The target is a DUF2062 domain-containing protein from Symbiodinium.

Target sequence: MSLQCFRRQMRCLRQEGVRTWCQRHIDIHLIQPAREMTRQQVIVSAGVGFWGGLFPVPPCTMPATLFCITMYSAGVPKMQRFSLPMASVAVIINELSLPADLAMMPCFIMLGQSAYRSITGEDLAPCSEILKNIQAKPVETLRHFSTSFGLGIAVWTLTTPLVLGKIRVFGALSRLC

Starting minibinder sequence: GDFFDLFFFFFRFKFVFRPPFYEAFEDYDEQREENPGGDDDQDIRLLIKAFFKFFRLAAERLQ

Predicted structure:
């Protein structure tokens, strides 16, 4: 897909209305690719896309998903690696995960702050202050509280191998059932 | 800003990054299919190449 494809999608949204565009978008990028995939491939692609979609810095969930795809693919045999249909499913799940991402962002940040306090003894601004400010000034909040978001990223990154391992196991179990 | 303004602000980044994601991954998938006898090291190098291509394309869009 090219840069021109993105611009065409924005024009289509204006012409079709939101509901029709969403239904066509889901059919083309989720349902049709999923029909070409095994149950194991669907579970793996959806799991990886969802986990990348929980990345605690919401603008960066697509890079995070590609990182997860690469990490997963490096840890499995060539036959189990991500294909284009799997990547398409992962992208759509990543897009649908934004409400969950916003809900889980405080959890990643608080865990990171707790670990930081345990190691250094320093207190950071409470997560409630970050959440209040992010609604009013999202870019400035990300910049001003960058240490806390960095700690959230560290928690997400350190848990990623465990999560990808669980996704691999669930995918493998789906073949036996 | 209310919740819907915040949601929409972050949601637009998914559309900004989706075309570069697909472009980079389609190139990886095509190169893998053109060389089906490639070993594991070649396949992983193609994935890493796709990762850096994604960043380059995404940076161009953010300008």
């Amino acid at each position: 897909m090219s840069l021109q494809c993105f611009r065409r999608q924005m024009r289509c949204l204006r012409q079709e209305g939101v509901r029709t565009w969403c239904q066509r978008h889901i059919d083309i990028h989720l349902i049709q690719p999923a029909r070409e995939m095994t149950r194991q491939q669907v579970i793996v692609s959806a799991g990886v896309g969802f986990w990348g979609g929980l990345f605690p810095v919401p603008p960066c969930t697509m890079p995070a998903t590609l990182f997860c795809i690469t990490m997963y693919s490096a840890g499995v045999p060539k036959m189990q690696r991500f294909s284009l249909p799997m990547a398409s499913v992962a992208v759509i799940i990543n897009e649908l995960s934004l409400p969950a991402d916003l809900a889980m962002m405080p959890c990643f940040i608080m865990l990171g702050q707790s670990a930081y306090r345990s190691i250094t003894g320093e207190d950071l601004a409470p997560c409630s202050e970050i959440l209040k400010n992010i609604q009013a000034k999202p870019v400035e909040t990300l910049r001003h509280f960058s240490t806390s978001f960095g700690l959230g990223i560290a928690v997400w990154t350190l848990t990623t191998p465990l999560v990808l391992g669980k996704i691999r196991v669930f995918g493998a179990l789906s073949r036996l059932c | 800003g209310d919740f819907f303004d915040l949601f929409f602000f972050f949601f637009r980044f998914k559309f900004v990054f989706r075309p570069p994601f697909y472009e980079a991954f389609e190139d990886y998938d095509e190169q893998r299919e053109e060389n089906p006898g490639g070993d594991d090291d070649q396949d992983i190098r193609l994935l890493i190449k796709a990762f850096f291509k994604f960043f380059r394309l995404a940076a161009e869009r953010l300008q």

Every structure and every change in binding described here is computed, not measured.

## Position 13

What happens when the binder's phenylalanine 13, in its first helix, is changed to serine?

Prediction: The candidate ranks lower than the starting design, which remains the template for further mutations. Phe13 rests against the target's Pro59, while serine hardly reaches it. Aromatic rings pair well with proline, and a small polar side chain probably leaves this spot uncovered.

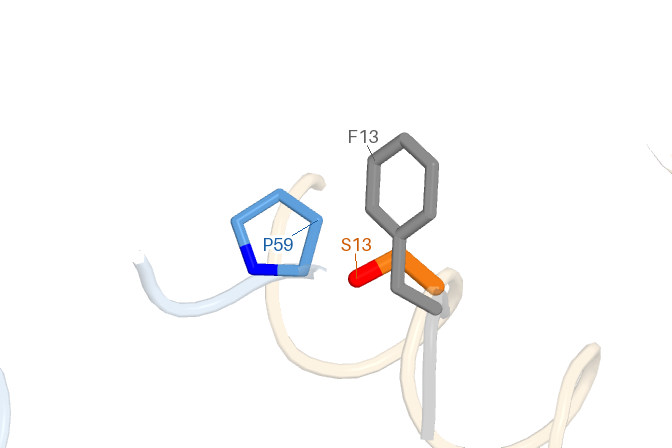
Phenylalanine 13 to serine beside the target's Pro59, with the old side chain in gray, the new one in orange and target residues in blue. These views use one predicted model apiece and draw its polar contacts as dashes; the text counts only contacts that most of the models share.

## Positions 37, 40 and 43

What about changing glycine 37 to tryptophan in the binder's loop, with aspartate 40 to tyrosine and aspartate 43 to glutamate in its second helix?

Prediction: The candidate is expected to bind more weakly. Trp37 only grazes the target's Lys78, and Glu43 preserves a salt bridge to the target's Arg81. Tyr40 lies against the target's Val76 and Arg81 but cannot make Asp40's salt bridge. That lost charge pair may matter, though the three effects cannot be separated.

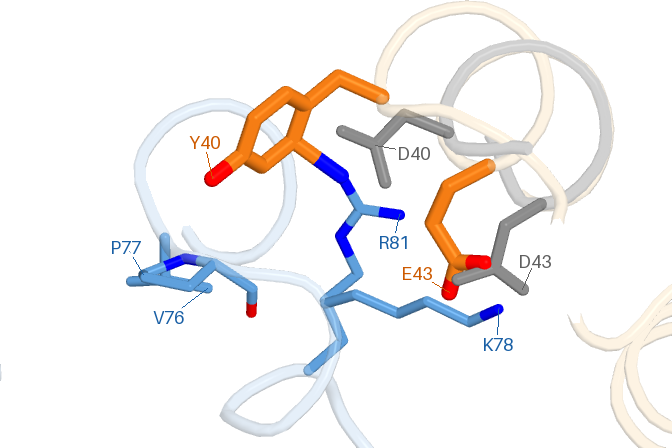
Aspartate 40 to tyrosine and aspartate 43 to glutamate, with the target's Val76, Pro77, Lys78 and Arg81.

## Positions 7 and 10

How does the first helix respond to phenylalanine 7 to histidine and phenylalanine 10 to valine?

Prediction: Predicted binding is reduced. Phe10 spans a hydrophobic patch formed by the target's Pro58, Pro59, Leu98, Leu102, Ile134 and Pro138, of which valine reaches only Pro58 and Leu98. His7 stays on the target's Leu98 and trades Pro99 for Leu102. Poorer coverage of the patch is a plausible cause.

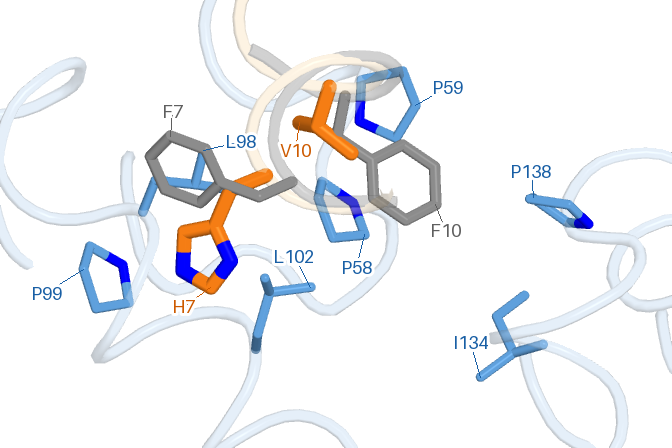
Phenylalanine 10 to valine and phenylalanine 7 to histidine, near the target's Pro58, Leu98, Leu102 and Pro138.

## Positions 10, 15 and 16

What follows from phenylalanine 10 to glutamine, phenylalanine 15 to asparagine and valine 16 to glutamate?

Prediction: This candidate ranks lower. Gln10 loses the target's Leu102, Ile134 and Pro138, and Asn15 gives up Phe15's close fit against the target's Phe6 and Trp21. Position 16 has no lasting contact either way. The binder's Phe9 and Phe11 also lose their partners, suggesting that polar replacements loosen this hydrophobic stretch.

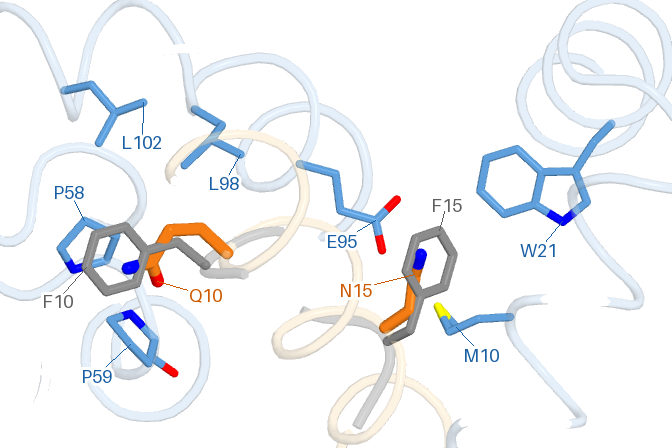
Phenylalanine 10 to glutamine and phenylalanine 15 to asparagine, near the target's Trp21, Pro58, Pro59 and Leu98.

## Positions 7 and 14

What if phenylalanine 7 to histidine is paired with lysine 14 to glutamine?

Prediction: Weaker binding is predicted. Lys14 hydrogen-bonds to the target's Thr61 and to both the side chain and backbone of Asn94, while lying along Glu95 and Leu98. The shorter, neutral glutamine keeps only Thr61 and Glu95. His7 retains Phe7's partners, so suspicion falls on position 14, without proof.

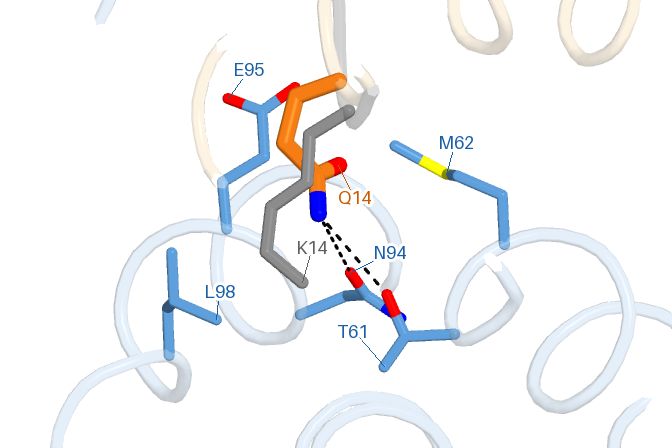
Lysine 14 to glutamine, with the target's Thr61, Asn94, Glu95 and Leu98.

## Positions 17 and 44

How do phenylalanine 17 to leucine and isoleucine 44 to leucine, one in each helix, fare together?

Prediction: Predicted binding is improved, and this candidate becomes the template. Leu17 keeps the contact with the target's Met62, while Leu44 keeps the target's Ala74 and lets go of Arg81. Nearby, the binder's Asp40 gains a hydrogen bond to the backbone of the target's Lys78, and the binder's Phe21 reaches the target's Thr65. The leucines may help by letting their neighbors settle.

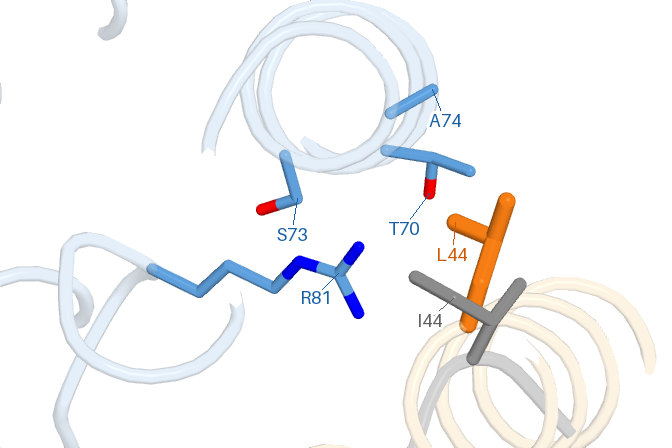
Isoleucine 44 to leucine, with the target's Thr70, Ser73, Ala74 and Arg81.

## Positions 2, 16 and 29

What comes of aspartate 2 to glycine, valine 16 to isoleucine and aspartate 29 to glutamate?

Prediction: The candidate ranks higher, and all three mutations enter the template. Neither Gly2 nor Ile16 holds a lasting contact. In the first helix, Asp29 only brushed the target's Leu84, whereas the longer glutamate lies against Ser83 and Leu84 and hydrogen-bonds to the latter's backbone. The binder's Arg32 also moves its hydrogen bond from the backbone of the target's Phe82 to that of Lys78. Glutamate's reach is an appealing explanation, but is not tested alone.

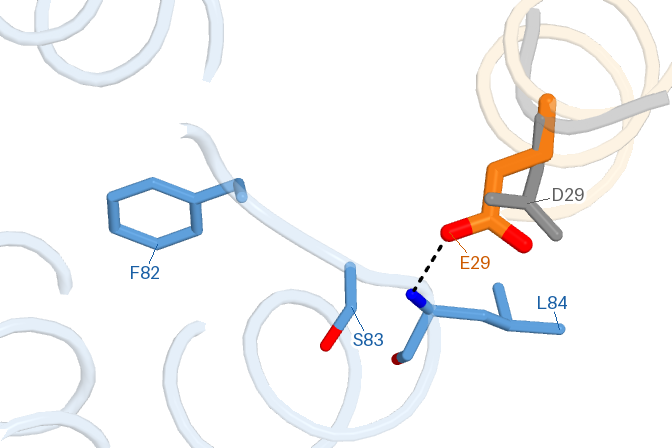
Aspartate 29 to glutamate, with the target's Phe82, Ser83 and Leu84.

## Position 13 again

What does phenylalanine 13 to threonine do?

Prediction: It reduces predicted binding. Threonine still meets the target's Pro59, although the binder's Phe15 loses the target's Trp21. Taken with the serine result, this suggests that Pro59 favors a broad nonpolar face over a small hydroxyl-bearing side chain.

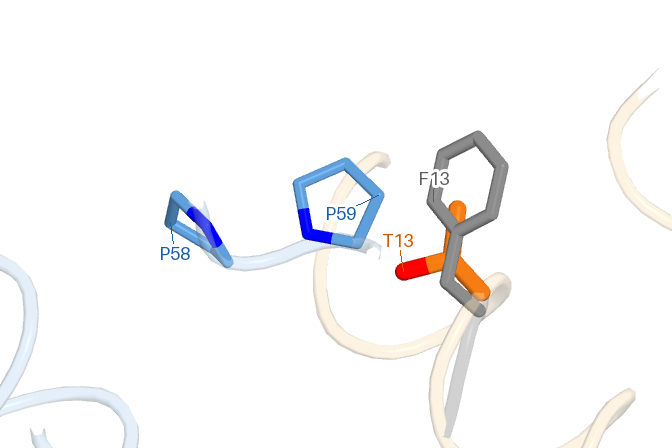
Phenylalanine 13 to threonine, with the target's Pro58 and Pro59.

## Position 44

What happens on reverting leucine 44 to isoleucine?

Prediction: The reversal ranks lower. Isoleucine touches the target's Ser73 as well as Ala74, but the binder's Asp40 loses the target's Pro77 and its hydrogen bond to Lys78. This single mutation shows a preference for leucine in the current template, perhaps because isoleucine's branch near the backbone shifts how the second helix sits.

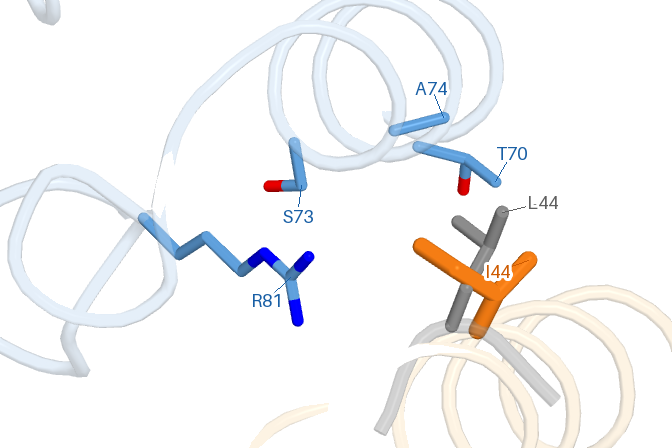
Leucine 44 to isoleucine, with the target's Thr70, Ser73, Ala74 and Arg81.

## Positions 14 and 54

How does a candidate with lysine 14 to arginine and phenylalanine 54 to tyrosine compare?

Prediction: It is modelled as binding more weakly. Arg14 adds a salt bridge to the target's Asp101 and hydrogen bonds to Ser97 and the Gly53 backbone, but loses the bond to Asn94's side chain. Tyr54, in the second helix, keeps the target's Met62, Pro63 and Leu66. The contacts offer no clear explanation.

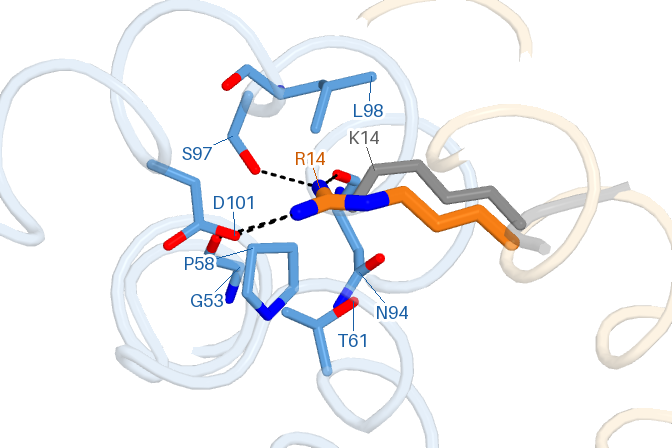
Lysine 14 to arginine, with the target's Gly53, Thr61, Asn94, Ser97 and Asp101.

## Positions 10 and 14

And phenylalanine 10 to valine together with lysine 14 to arginine?

Prediction: The template ranks higher than this candidate. Arg14 again pairs with the target's Asp101 and misses Asn94's side chain, while Val10 falls short of the target's Leu102, Ile134 and Pro138. The new salt bridge apparently cannot offset what is lost.

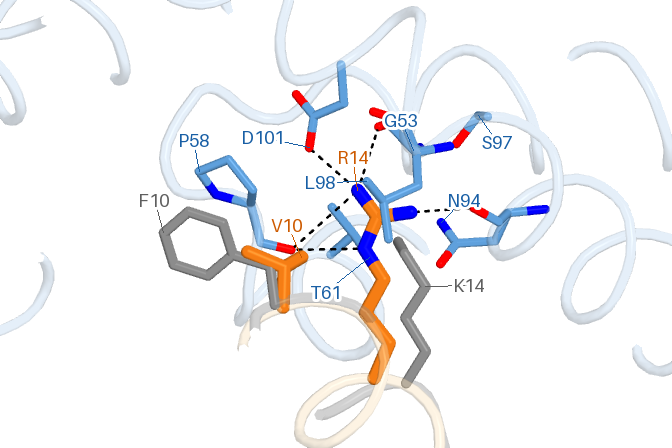
Lysine 14 to arginine and phenylalanine 10 to valine, near the target's Pro58, Asn94, Leu98 and Asp101.

## Position 61

What is the effect of arginine 61 to alanine, near the end of the second helix?

Prediction: Predicted binding is essentially unchanged, and the template keeps arginine. Arg61 only skims the target's Met1 and Ser2, and alanine still skims Ser2, so there seems little to lose.

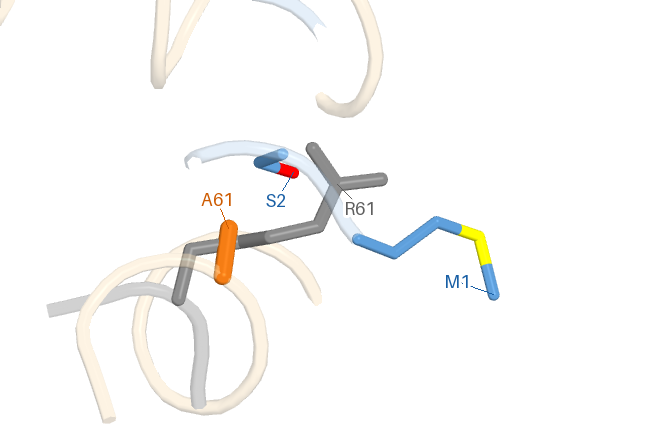
Arginine 61 to alanine, with the target's Met1 and Ser2.

## Positions 22 and 32

What if the first helix takes tyrosine 22 to glutamate and arginine 32 to aspartate?

Prediction: Predicted binding falls. Glu22 gives up tyrosine's hydrogen bond to the target's Ser88 and its contact with Val91. Asp32 forms a salt bridge with the target's Lys78, but the hydrogen bonds that the binder's Arg32 and Pro36 made to that residue disappear. Matching charges may be worth less than these combined losses.

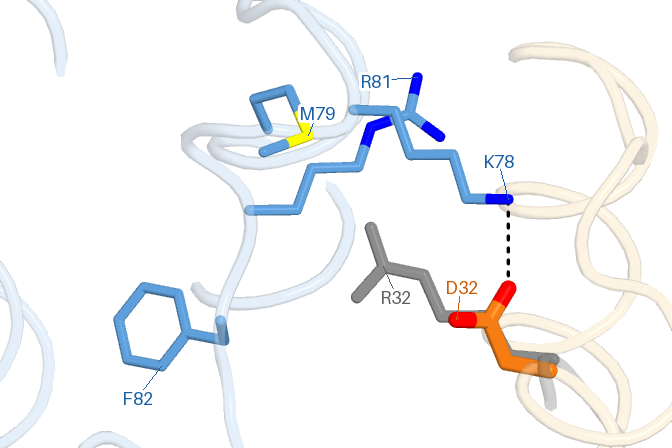
Arginine 32 to aspartate, with the target's Lys78, Met79, Arg81 and Phe82.

## Position 7

What does phenylalanine 7 to methionine change?

Prediction: The candidate ranks about level with the template, which keeps Phe7. Methionine holds the target's Pro99 and releases Leu98, while the binder's Leu6 picks up the target's Leu102. A flexible hydrophobic chain seems to serve about as well as a ring here.

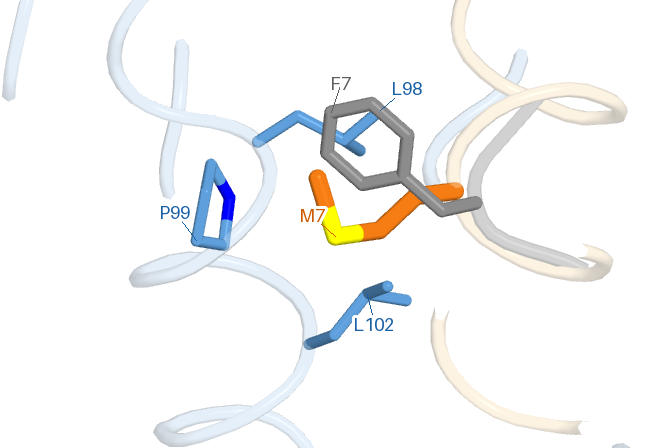
Phenylalanine 7 to methionine, with the target's Leu98, Pro99 and Leu102.

## Positions 6, 13 and 14

How do leucine 6 to phenylalanine, phenylalanine 13 to threonine and lysine 14 to arginine combine?

Prediction: The candidate is predicted to bind far more weakly. The binder's Phe6 gains the target's Leu102 but loses Pro138. Thr13 stays on the target's Pro59, and Arg14 again reaches the target's Asp101. Threonine was already unfavorable alone and the others may add to the cost, but the contacts do not explain so large a drop.

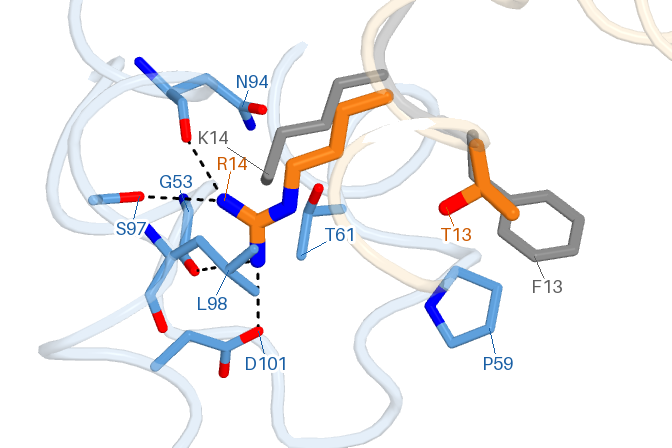
Lysine 14 to arginine and phenylalanine 13 to threonine, near the target's Pro59, Thr61, Asn94 and Asp101.

## Position 40

What happens with aspartate 40 to phenylalanine?

Prediction: Predicted binding is sharply reduced. Asp40 sits against the target's Pro77 and hydrogen-bonds to the Lys78 backbone and, through its own backbone, to Arg81. Phenylalanine makes no lasting contact, and the binder's Glu29 and Arg32 lose their hydrogen bonds too. Together with the earlier tyrosine candidate, this suggests that the positively charged target surface here suits a small acid better than a bulky ring.

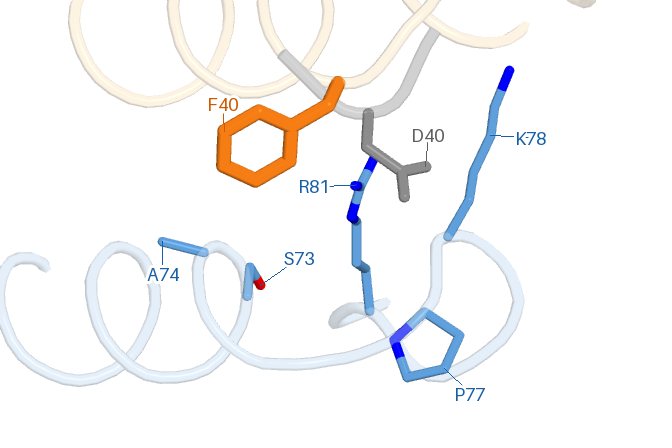
Aspartate 40 to phenylalanine, with the target's Pro77, Lys78 and Arg81.

## Position 55

How does phenylalanine 55 to leucine, in the second helix, fare?

Prediction: Tighter binding is predicted, and Leu55 joins the template. Both side chains rest on the target's Pro63, and the only new contact is elsewhere, between the binder's Phe15 and the target's His25. The smaller residue may fit more comfortably, though the contacts leave the reason open.

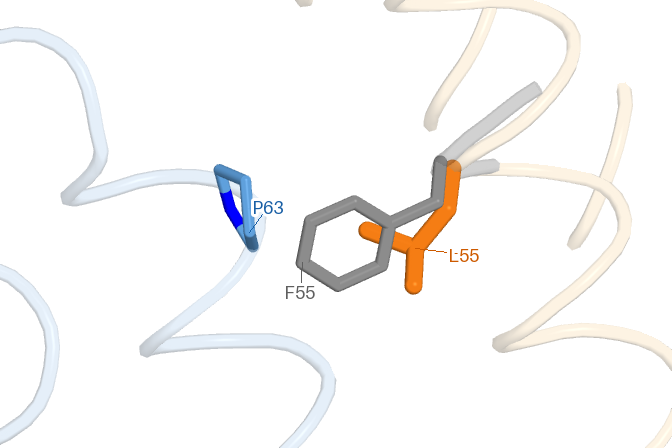
Phenylalanine 55 to leucine, with the target's Pro63.

## Positions 5 and 54

What about aspartate 5 to serine with phenylalanine 54 to tyrosine?

Prediction: The ranking is about the same, and the template stays. Position 5 makes no lasting contact either way, and Tyr54 keeps the target's Met62, Pro63 and Leu66. A few contacts elsewhere, including Phe15's with the target's His25, vanish at little apparent cost. Tyrosine seems tolerated, which points to Arg14 as the likelier problem in their earlier pairing.

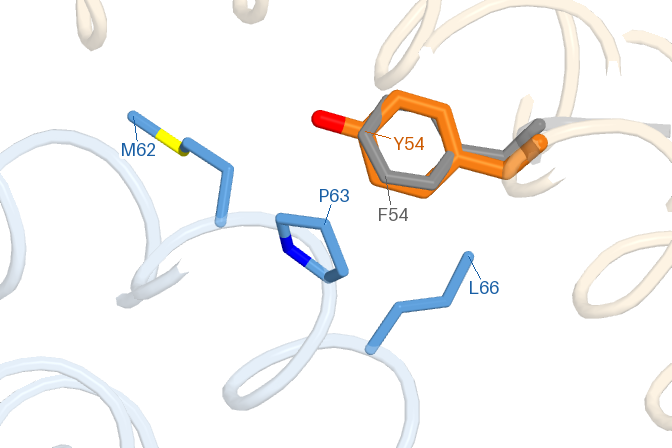
Phenylalanine 54 to tyrosine, with the target's Met62, Pro63 and Leu66.

## What the target wants

The best design is the template carrying Gly2, Ile16, Leu17, Glu29, Leu44 and Leu55. It ranks far higher than the start, and its interface is predicted with confidence.

Final sequence: GGFFDLFFFFFRFKFILRPPFYEAFEDYEEQREENPGGDDDQDLRLLIKAFFKFLRLAAERLQ

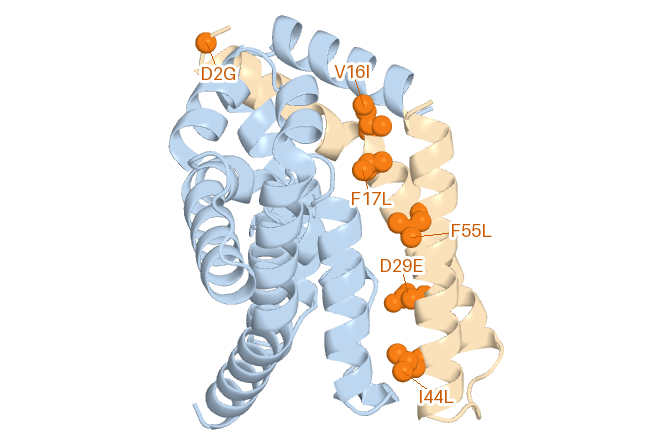
The final complex, with the target in pale blue, the binder in pale orange and the side chains that differ from the start as orange spheres.

The predictions favor large hydrophobic side chains early in the binder's first helix: Phe10 across the target's patch around Pro58, Leu98 and Pro138, Phe13 on Pro59, and probably Phe15 against Trp21. Position 7 accepts phenylalanine or methionine. Among these, Lys14 bonds to the target's Thr61 and Asn94. Every candidate replacing it ranks lower, although each carries other mutations.

Farther along, the favored residues offer hydrogen bonds: Tyr22 to the target's Ser88, Glu29 to the Leu84 backbone, and Arg32 and Asp40 to the Lys78 backbone, while the binder's Asp43 pairs with the target's Arg81. The evidence is clearest for Asp40. In the second helix, the predictions prefer leucine at 44 against the target's Ala74 and at 55 against Pro63. They accept either phenylalanine or tyrosine at 54 and are indifferent to alanine at 61.

They argue against small or polar replacements at positions 10 and 13, aromatic rings at 40, and counting on a new salt bridge to make up for lost packing and hydrogen bonds.